Cystatin-B is a small inhibitor of cysteine proteases, and our target was the version from the tongue sole, Cynoglossus semilaevis. The site spanned a helix bearing S25, Y26, N29 and H30, a strand running from L82 to V85, and nearby loop residues.

Target sequence: MLCGGVNPEMPADKNIQEICDKMKSYVENHAGKKYSVFKAKTYRTQPVAGTNYFVKVHVGGEEYVHLQIFEPLTCNGGEITLSKVELTKTQLFNLYG

The binder was a 116-residue nanobody, numbered here sequentially rather than by an antibody scheme.

Starting sequence: QVQLQESGGGLVQPGGSLRLSCAASGDFSSIPISGWYRQSPGKQRELVATILKFGSESHVYSVKGRFTISRENAKNAWYLQMNSLKPEDTGVYYCHAFLLSGSSSWGQGTQVTVSS

The predicted pose of the binder on its target:
């Protein structure tokens, strides 16, 4: 197990967009607004008894959000979950950190 | 059905602090997102803070780190610590749960009044 072993950033594909679409309503609720644009642009993966996805999502204009999404191994059961949302990625500094 | 009950509101002087509590009860499996909203007189309800089930916080834009949200999953409870309160923070504060179903549950609200 290498928690720091994050794979290189890659362009998003249909599978990543599907994963993001499952999380859209949670992201909107967390952000307090609806997004008419919710387009995954790039992602990284991290193997962790399943997969962590780190996805950059365009949400309109110059605004981006970063998502951390955990997909458990099928044999462990459980559901894909939204672990973290970083709002306000429009050239601004990290708000928490 | 999820039922939410707020507590901890009241009257406080500017610069003071309050801690709001929300307790969830009833028939539910999980609350992926917990939050607090507020409604000032003559305005629409606005987001204050949200917190994910796994503890990750999202900060409110309008309260700039004066408020902190926290969550105790074992108790189905979440809290809003409000520091350095200002008169513009006056309003009715509602706890909010975003459920796995995609629907929302709301408390009845607790009044916070910041008055010199």

All structures and outcomes below are a model's predictions, unverified by experiment. A script chose the edits and applied them to the template, meaning the best design so far.

## Variant 1: positions 33 and 98

Our calculations indicated that I to P at position 33, with F to L at position 98, disfavored complex formation. In the template, I33 of CDR1 lay against the target's Y26, N29 and H30, and F98 of CDR3 covered its S25, Y26 and N29. The variant could not be placed reliably. Both edits trimmed side chains facing the helix, and proline also constrains the backbone, so either could have been responsible.

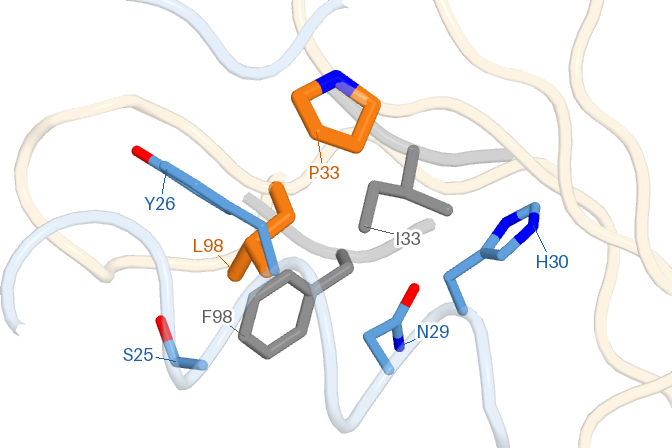
F to L at position 98 and I to P at position 33 beside the target's S25, Y26, N29 and H30, with old side chains gray, new ones orange and target residues blue. Throughout, dashed lines are the polar contacts of just the one model drawn; a bond that most other predictions lack is treated as absent in the text.

## Variant 2: positions 29, 54, 99 and 100

Bearing S to R at position 29, F to N at position 54, L to S at position 99 and L to P at position 100, the binder was predicted to bind less strongly. Its F54 had rested on the target's T81, and its L100 had grazed Y26 and E79, while positions 29 and 99 made no lasting contact. No dependable pose emerged. Losing both leucines may have reshaped CDR3, though no edit was isolated.

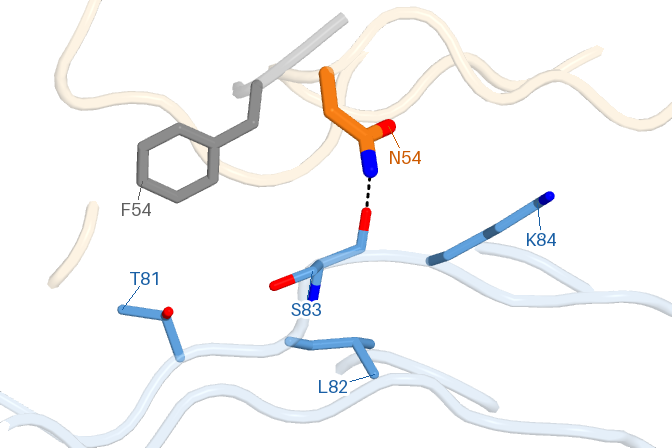
F to N at position 54, with the target's T81 through K84.

## Variant 3: position 33

Predicted engagement of the target intensified with I to V at position 33. Valine met the same target residues as isoleucine: Y26, N29 and H30. The contacts therefore do not explain the gain, though a branched hydrophobic side chain one carbon smaller may have fitted the helix more comfortably. This variant became the template.

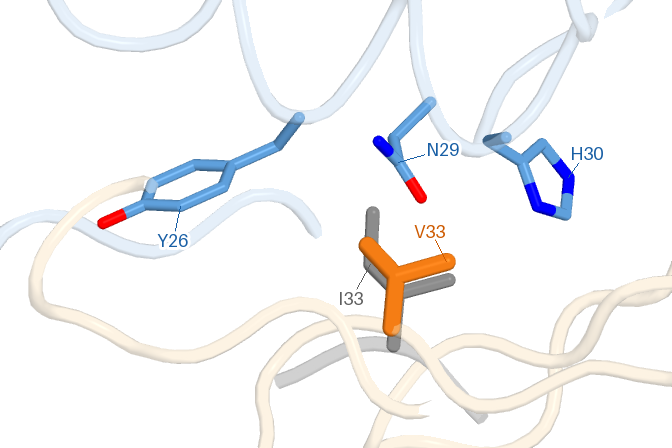
I to V at position 33, with the target's Y26, N29 and H30.

## Variant 4: position 56

After S to G at position 56, modelled binding was about the same. This CDR2 serine had leaned on the target's K84, whereas glycine made no steady contact, and the pose shifted. The binder's S58 left the target's H30, but its E57 reached K84, its H59 met L87, and its Y61 hydrogen-bonded to the backbone of H30. The gains apparently balanced the losses, and we kept the template.

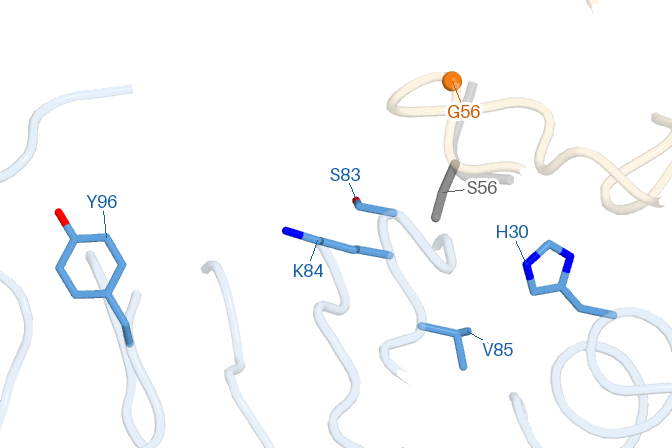
S to G at position 56, with target residues including H30, K84 and V85.

## Variant 5: positions 54 and 104

Our calculations indicated that F to G at position 54, with S to N at position 104, was roughly neutral toward complex formation. Removing the CDR2 ring gave up packing against the target's T81 and left only a faint touch on S83. In CDR3, the asparagine brushed the target's N29, where serine had made no stable contact. The large ring seemed dispensable, but neither edit was carried forward.

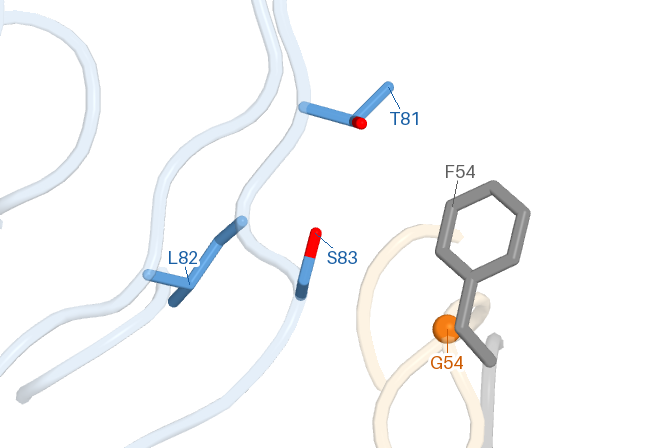
F to G at position 54, with the target's T81, L82 and S83.

## Variant 6: position 32

With P to R at position 32, the binder was expected to bind much less strongly. The CDR1 proline had sat against the target's Y26, and with arginine the model found no convincing pose. A long, charged side chain probably could not be accommodated where a compact, nonpolar one had met the aromatic ring.

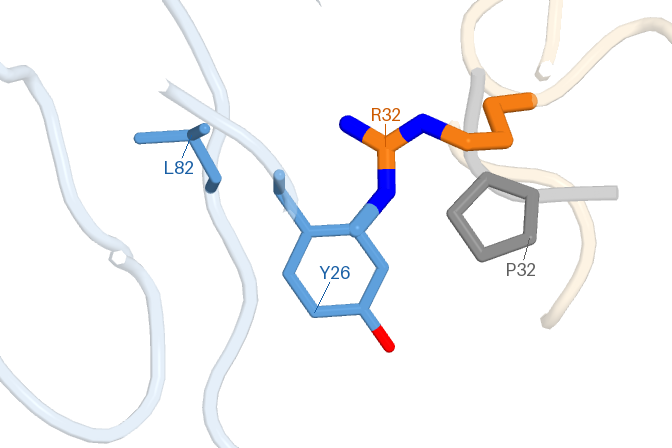
P to R at position 32, with the target's Y26 and L82.

## Variant 7: position 59

Modelled engagement persisted essentially unchanged with H to W at position 59. The histidine, in CDR2, had only skimmed the target's F93, and tryptophan only skimmed L92. A larger ring presumably offered little at the fringe of the interface, and the template stayed.

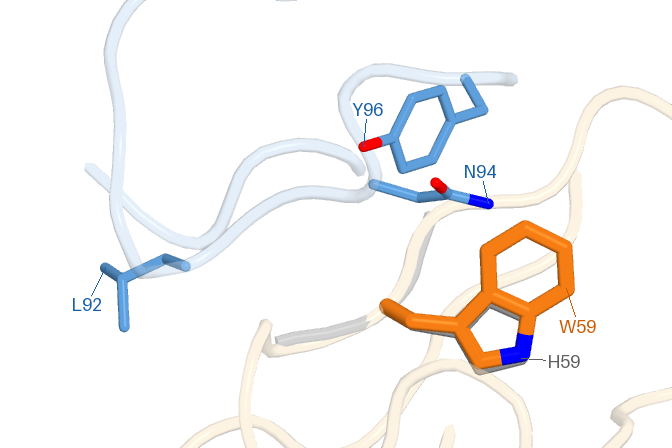
H to W at position 59, with the target's L92, N94 and Y96.

## Variant 8: positions 57 and 102

After E to A at position 57 and G to L at position 102, predicted binding improved. In CDR2, the glutamate had lightly touched the target's H30 and L95, and alanine kept only the touch on H30. In CDR3, leucine settled against the target's S25 and Y26, where glycine had made no steady contact. Extra nonpolar cover for the helix is a plausible explanation, although removing the charge could also have helped. Both edits entered the template.

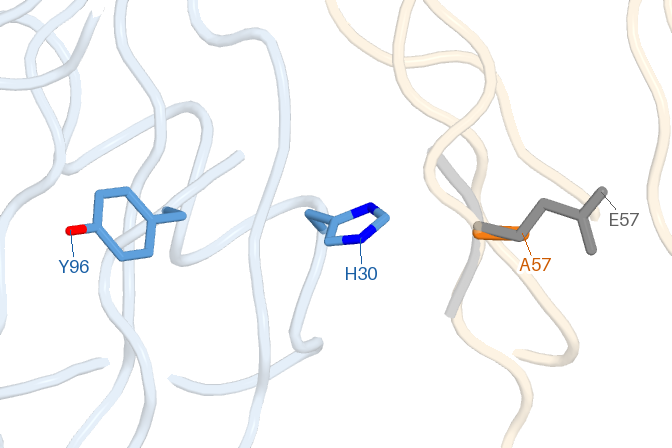
E to A at position 57, with the target's H30 and Y96.

## Variant 9: position 99

Our calculations indicated that L to Q at position 99 disfavored complex formation. Both side chains just grazed the target's Y26, but other binder contacts moved: L102 lost its packing on Y26, L100 picked it up, and V33 gained packing on the target's N29. Leucine may have helped position CDR3 in a way that polar glutamine could not.

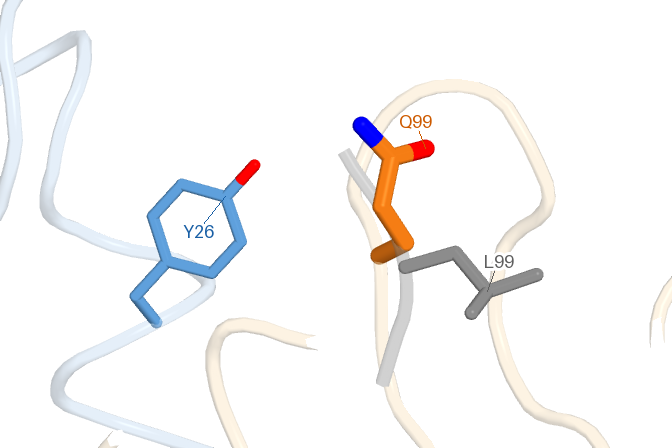
L to Q at position 99, with the target's Y26.

## Variant 10: positions 33, 52, 100 and 102

Carrying V to I at position 33, L to Y at position 52, L to P at position 100 and L to I at position 102, the binder was predicted to bind far less strongly. No reliable pose remained. The template's L52 had nestled among the target's H30, L82 and K84, where tyrosine may have been too bulky. Its L100 backbone had hydrogen-bonded to Y26, an arrangement proline could disturb. The other edits reversed the gain of variant 3 and changed the branching of a side chain against the helix, so there were several possible causes.

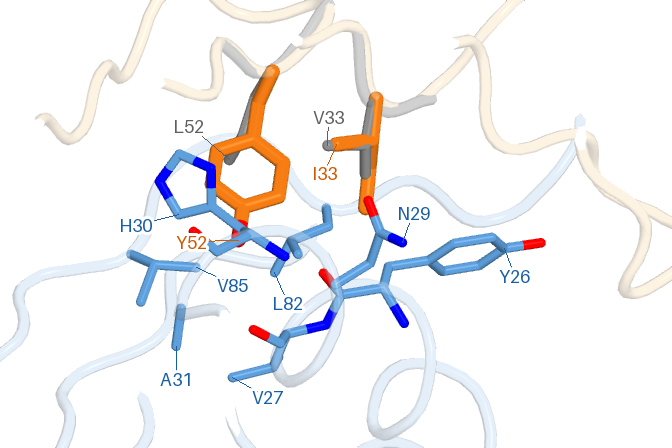
L to Y at position 52 and V to I at position 33, laid onto the template's pose, with target residues including Y26, H30 and L82.

## Variant 11: positions 51, 56, 58 and 98

Computed engagement waned sharply with I to Y at position 51, S to E at position 56, S to Y at position 58 and F to V at position 98. The template's S56 had packed against the target's K84 and hydrogen-bonded to the V85 backbone, while its S58 and, faintly, I51 touched H30. The variant had no trustworthy pose. Larger side chains may have crowded CDR2, while valine removed the ring that had covered the helix.

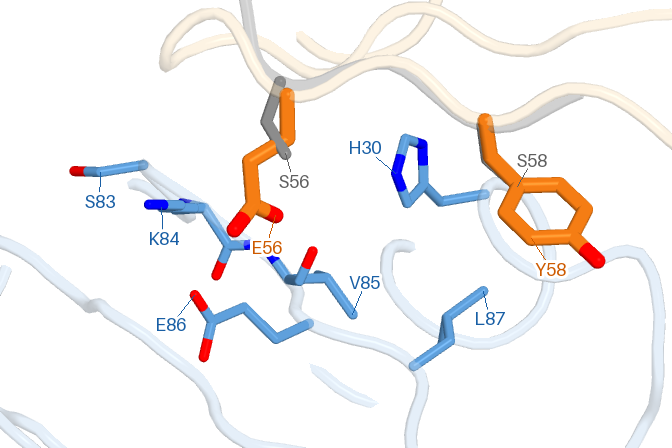
S to Y at position 58 and S to E at position 56, laid onto the template's pose, with the target's H30 and S83 through L87.

## Variant 12: position 51

After I to T at position 51, modelled binding was reduced. Threonine, like isoleucine, made only glancing contact with the target's H30, but the binder's F54 came away from the target's S83. The effect was probably indirect, with the larger, nonpolar isoleucine helping to hold CDR2 in shape.

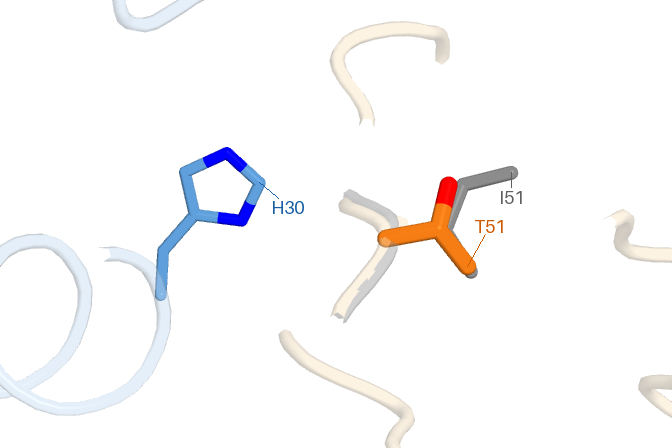
I to T at position 51, with the target's H30.

## Variant 13: positions 29, 32, 54 and 103

Our calculations indicated that S to R at position 29, P to A at position 32, F to G at position 54 and S to R at position 103 together strongly favored complex formation. Alanine kept proline's contact with the target's Y26, and neither arginine made a steady contact. Where the binder's F54 had packed on the target's S83, G54 formed a backbone-to-backbone hydrogen bond with it. The binder's V33 gained packing on the target's N29 and its L100 on Y26, while its S56 and S58 lost packing on K84 and H30, respectively.

Glycine may have let CDR2 approach the strand more closely. Yet the same edit brought no gain in variant 5, so any benefit probably depended on other changes. All four edits joined the template.

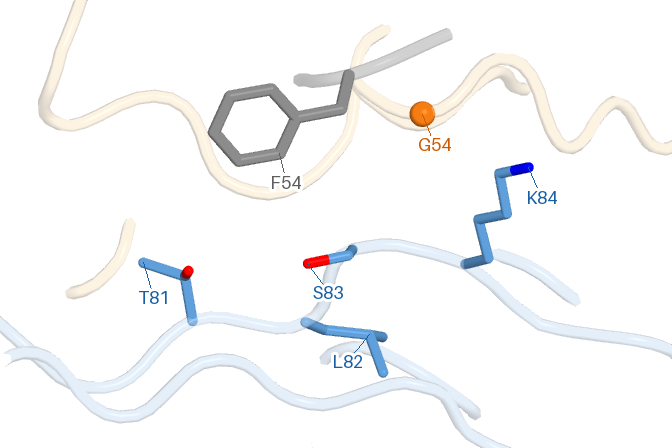
F to G at position 54, with the target's T81 through K84.

## Variant 14: position 52

Bearing L to I at position 52, the binder was expected to bind far less strongly. Leucine had reached the target's H30, L82, K84 and V85, bridging helix and strand, and isoleucine yielded no credible pose. The two are equal in size and similarly hydrophobic, which points to shape: isoleucine branches closer to the backbone and may not have fitted this recess.

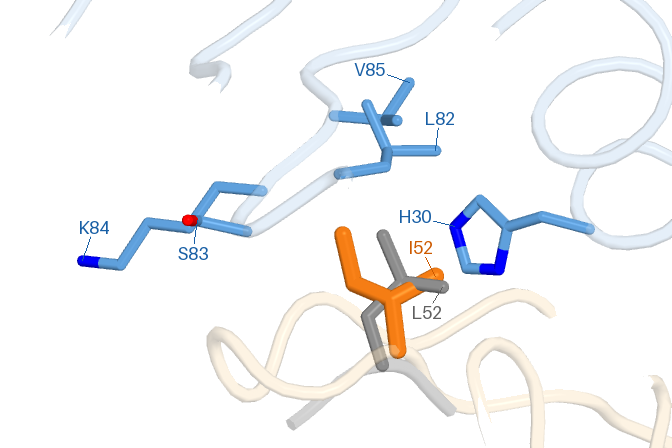
L to I at position 52, laid onto the template's pose, with the target's H30 and L82 through V85.

## Variant 15: position 56

Predicted engagement fell steeply with S to W at position 56. Serine had packed against the target's V85 and hydrogen-bonded to its backbone, whereas tryptophan lay on K84. The binder's S58 regained contact with the target's H30, but its G54 lost the backbone bond to S83. The bulky ring likely pried CDR2 away from the strand.

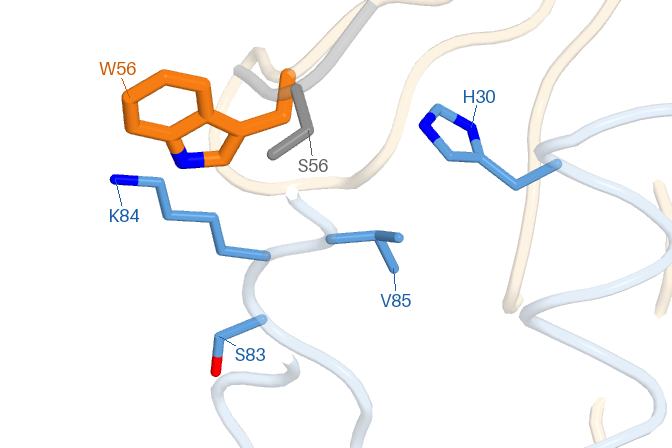
S to W at position 56, with the target's H30, S83, K84 and V85.

## Variant 16: position 50

After T to Q at position 50, computed binding was greatly reduced. This CDR2 threonine had packed against the target's H30 and hydrogen-bonded to both its side chain and its backbone. The variant could not be positioned with confidence. Glutamine can also form hydrogen bonds, but its longer reach probably spoiled the close geometry.

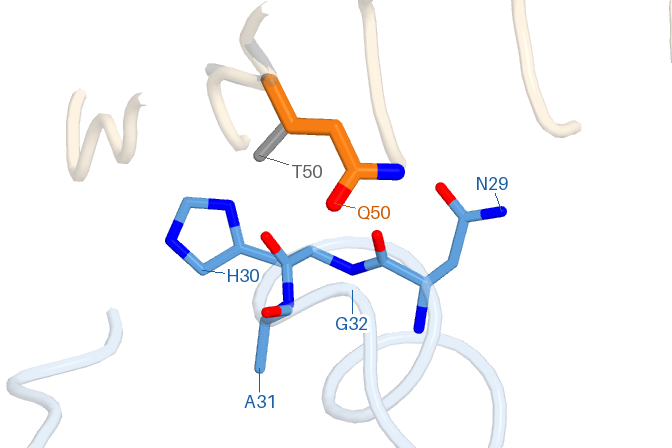
T to Q at position 50, laid onto the template's pose, with the target's N29 through G32.

## Variant 17: positions 52, 56, 98 and 100

Our calculations indicated that L to Q at position 52, S to Y at position 56, F to I at position 98 and L to Y at position 100 heavily disfavored complex formation. No clear pose survived. The edits put a polar group between the target's helix and strand, added bulk beside its V85, removed the ring over its helix, and enlarged a residue lying against its Y26 and E79. The first two echoed variants 14 and 15, but the individual costs were not separable.

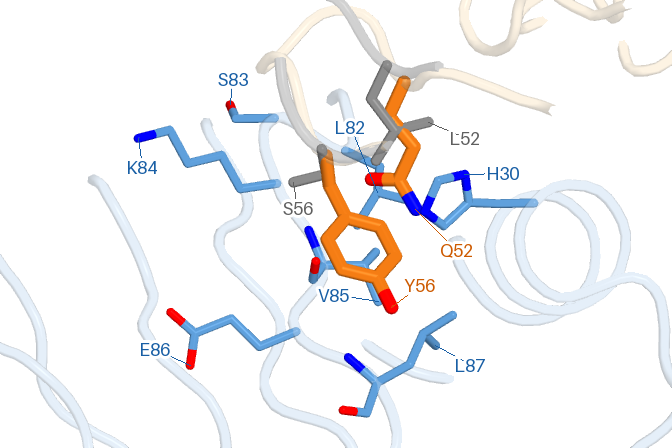
L to Q at position 52 and S to Y at position 56, laid onto the template's pose, with the target's H30 and L82 through L87.

## Variant 18: positions 50 and 98

With T to E at position 50 and F to H at position 98, the binder was predicted to bind much less strongly. The model again settled on no pose. Glutamate, like glutamine, was probably too long to reproduce threonine's bonds to the target's H30. Histidine offered a smaller, more polar ring to the target's S25, Y26 and N29, though its own effect remained unknown.

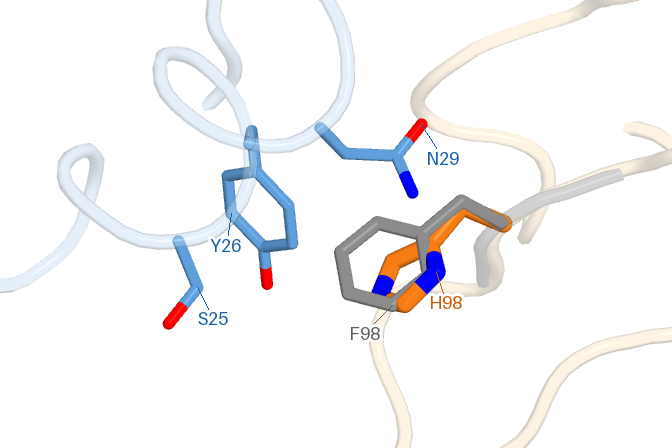
F to H at position 98, laid onto the template's pose, with the target's S25, Y26 and N29.

## What the target wants

The best design was variant 13, which also carried the edits of variants 3 and 8. It was predicted to bind far better than the start, with a confidently modelled interface.

Final sequence: QVQLQESGGGLVQPGGSLRLSCAASGDFRSIAVSGWYRQSPGKQRELVATILKGGSASHVYSVKGRFTISRENAKNAWYLQMNSLKPEDTGVYYCHAFLLSLRSSWGQGTQVTVSS

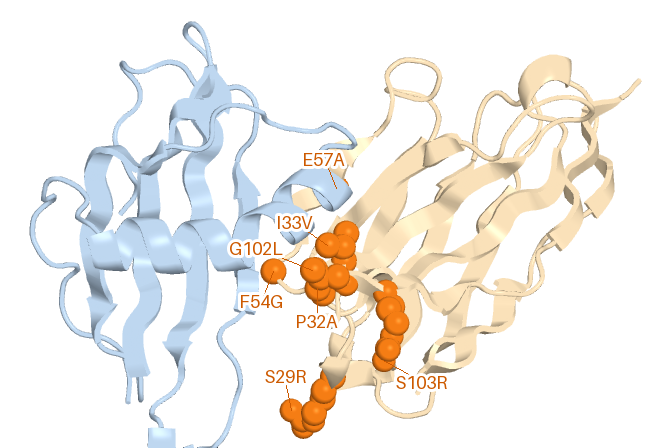
The whole final complex, with the target pale blue, the binder pale orange and side chains that differ from the start as orange spheres.

Against the target's helix, the predictions favor nonpolar cover around Y26: a compact residue at binder position 32, valine over isoleucine at 33, phenylalanine at 98, and leucines at 100 and 102. Every variant that replaced F98 or L100 fared worse, although always alongside other edits. The target's H30 appears to want the short, hydrogen-bonding threonine at binder position 50, and the recess between helix and strand a leucine at 52.

Along the target's strand, the predictions favor small residues that can reach its backbone, with the binder's G54 bonding to S83 and its S56 to V85. They also favor keeping the binder's I51 and L99 hydrophobic, despite their marginal contact. They argue against arginine at binder position 32, longer side chains at 50, bulky rings at 56, and even a swap as mild as isoleucine at 52.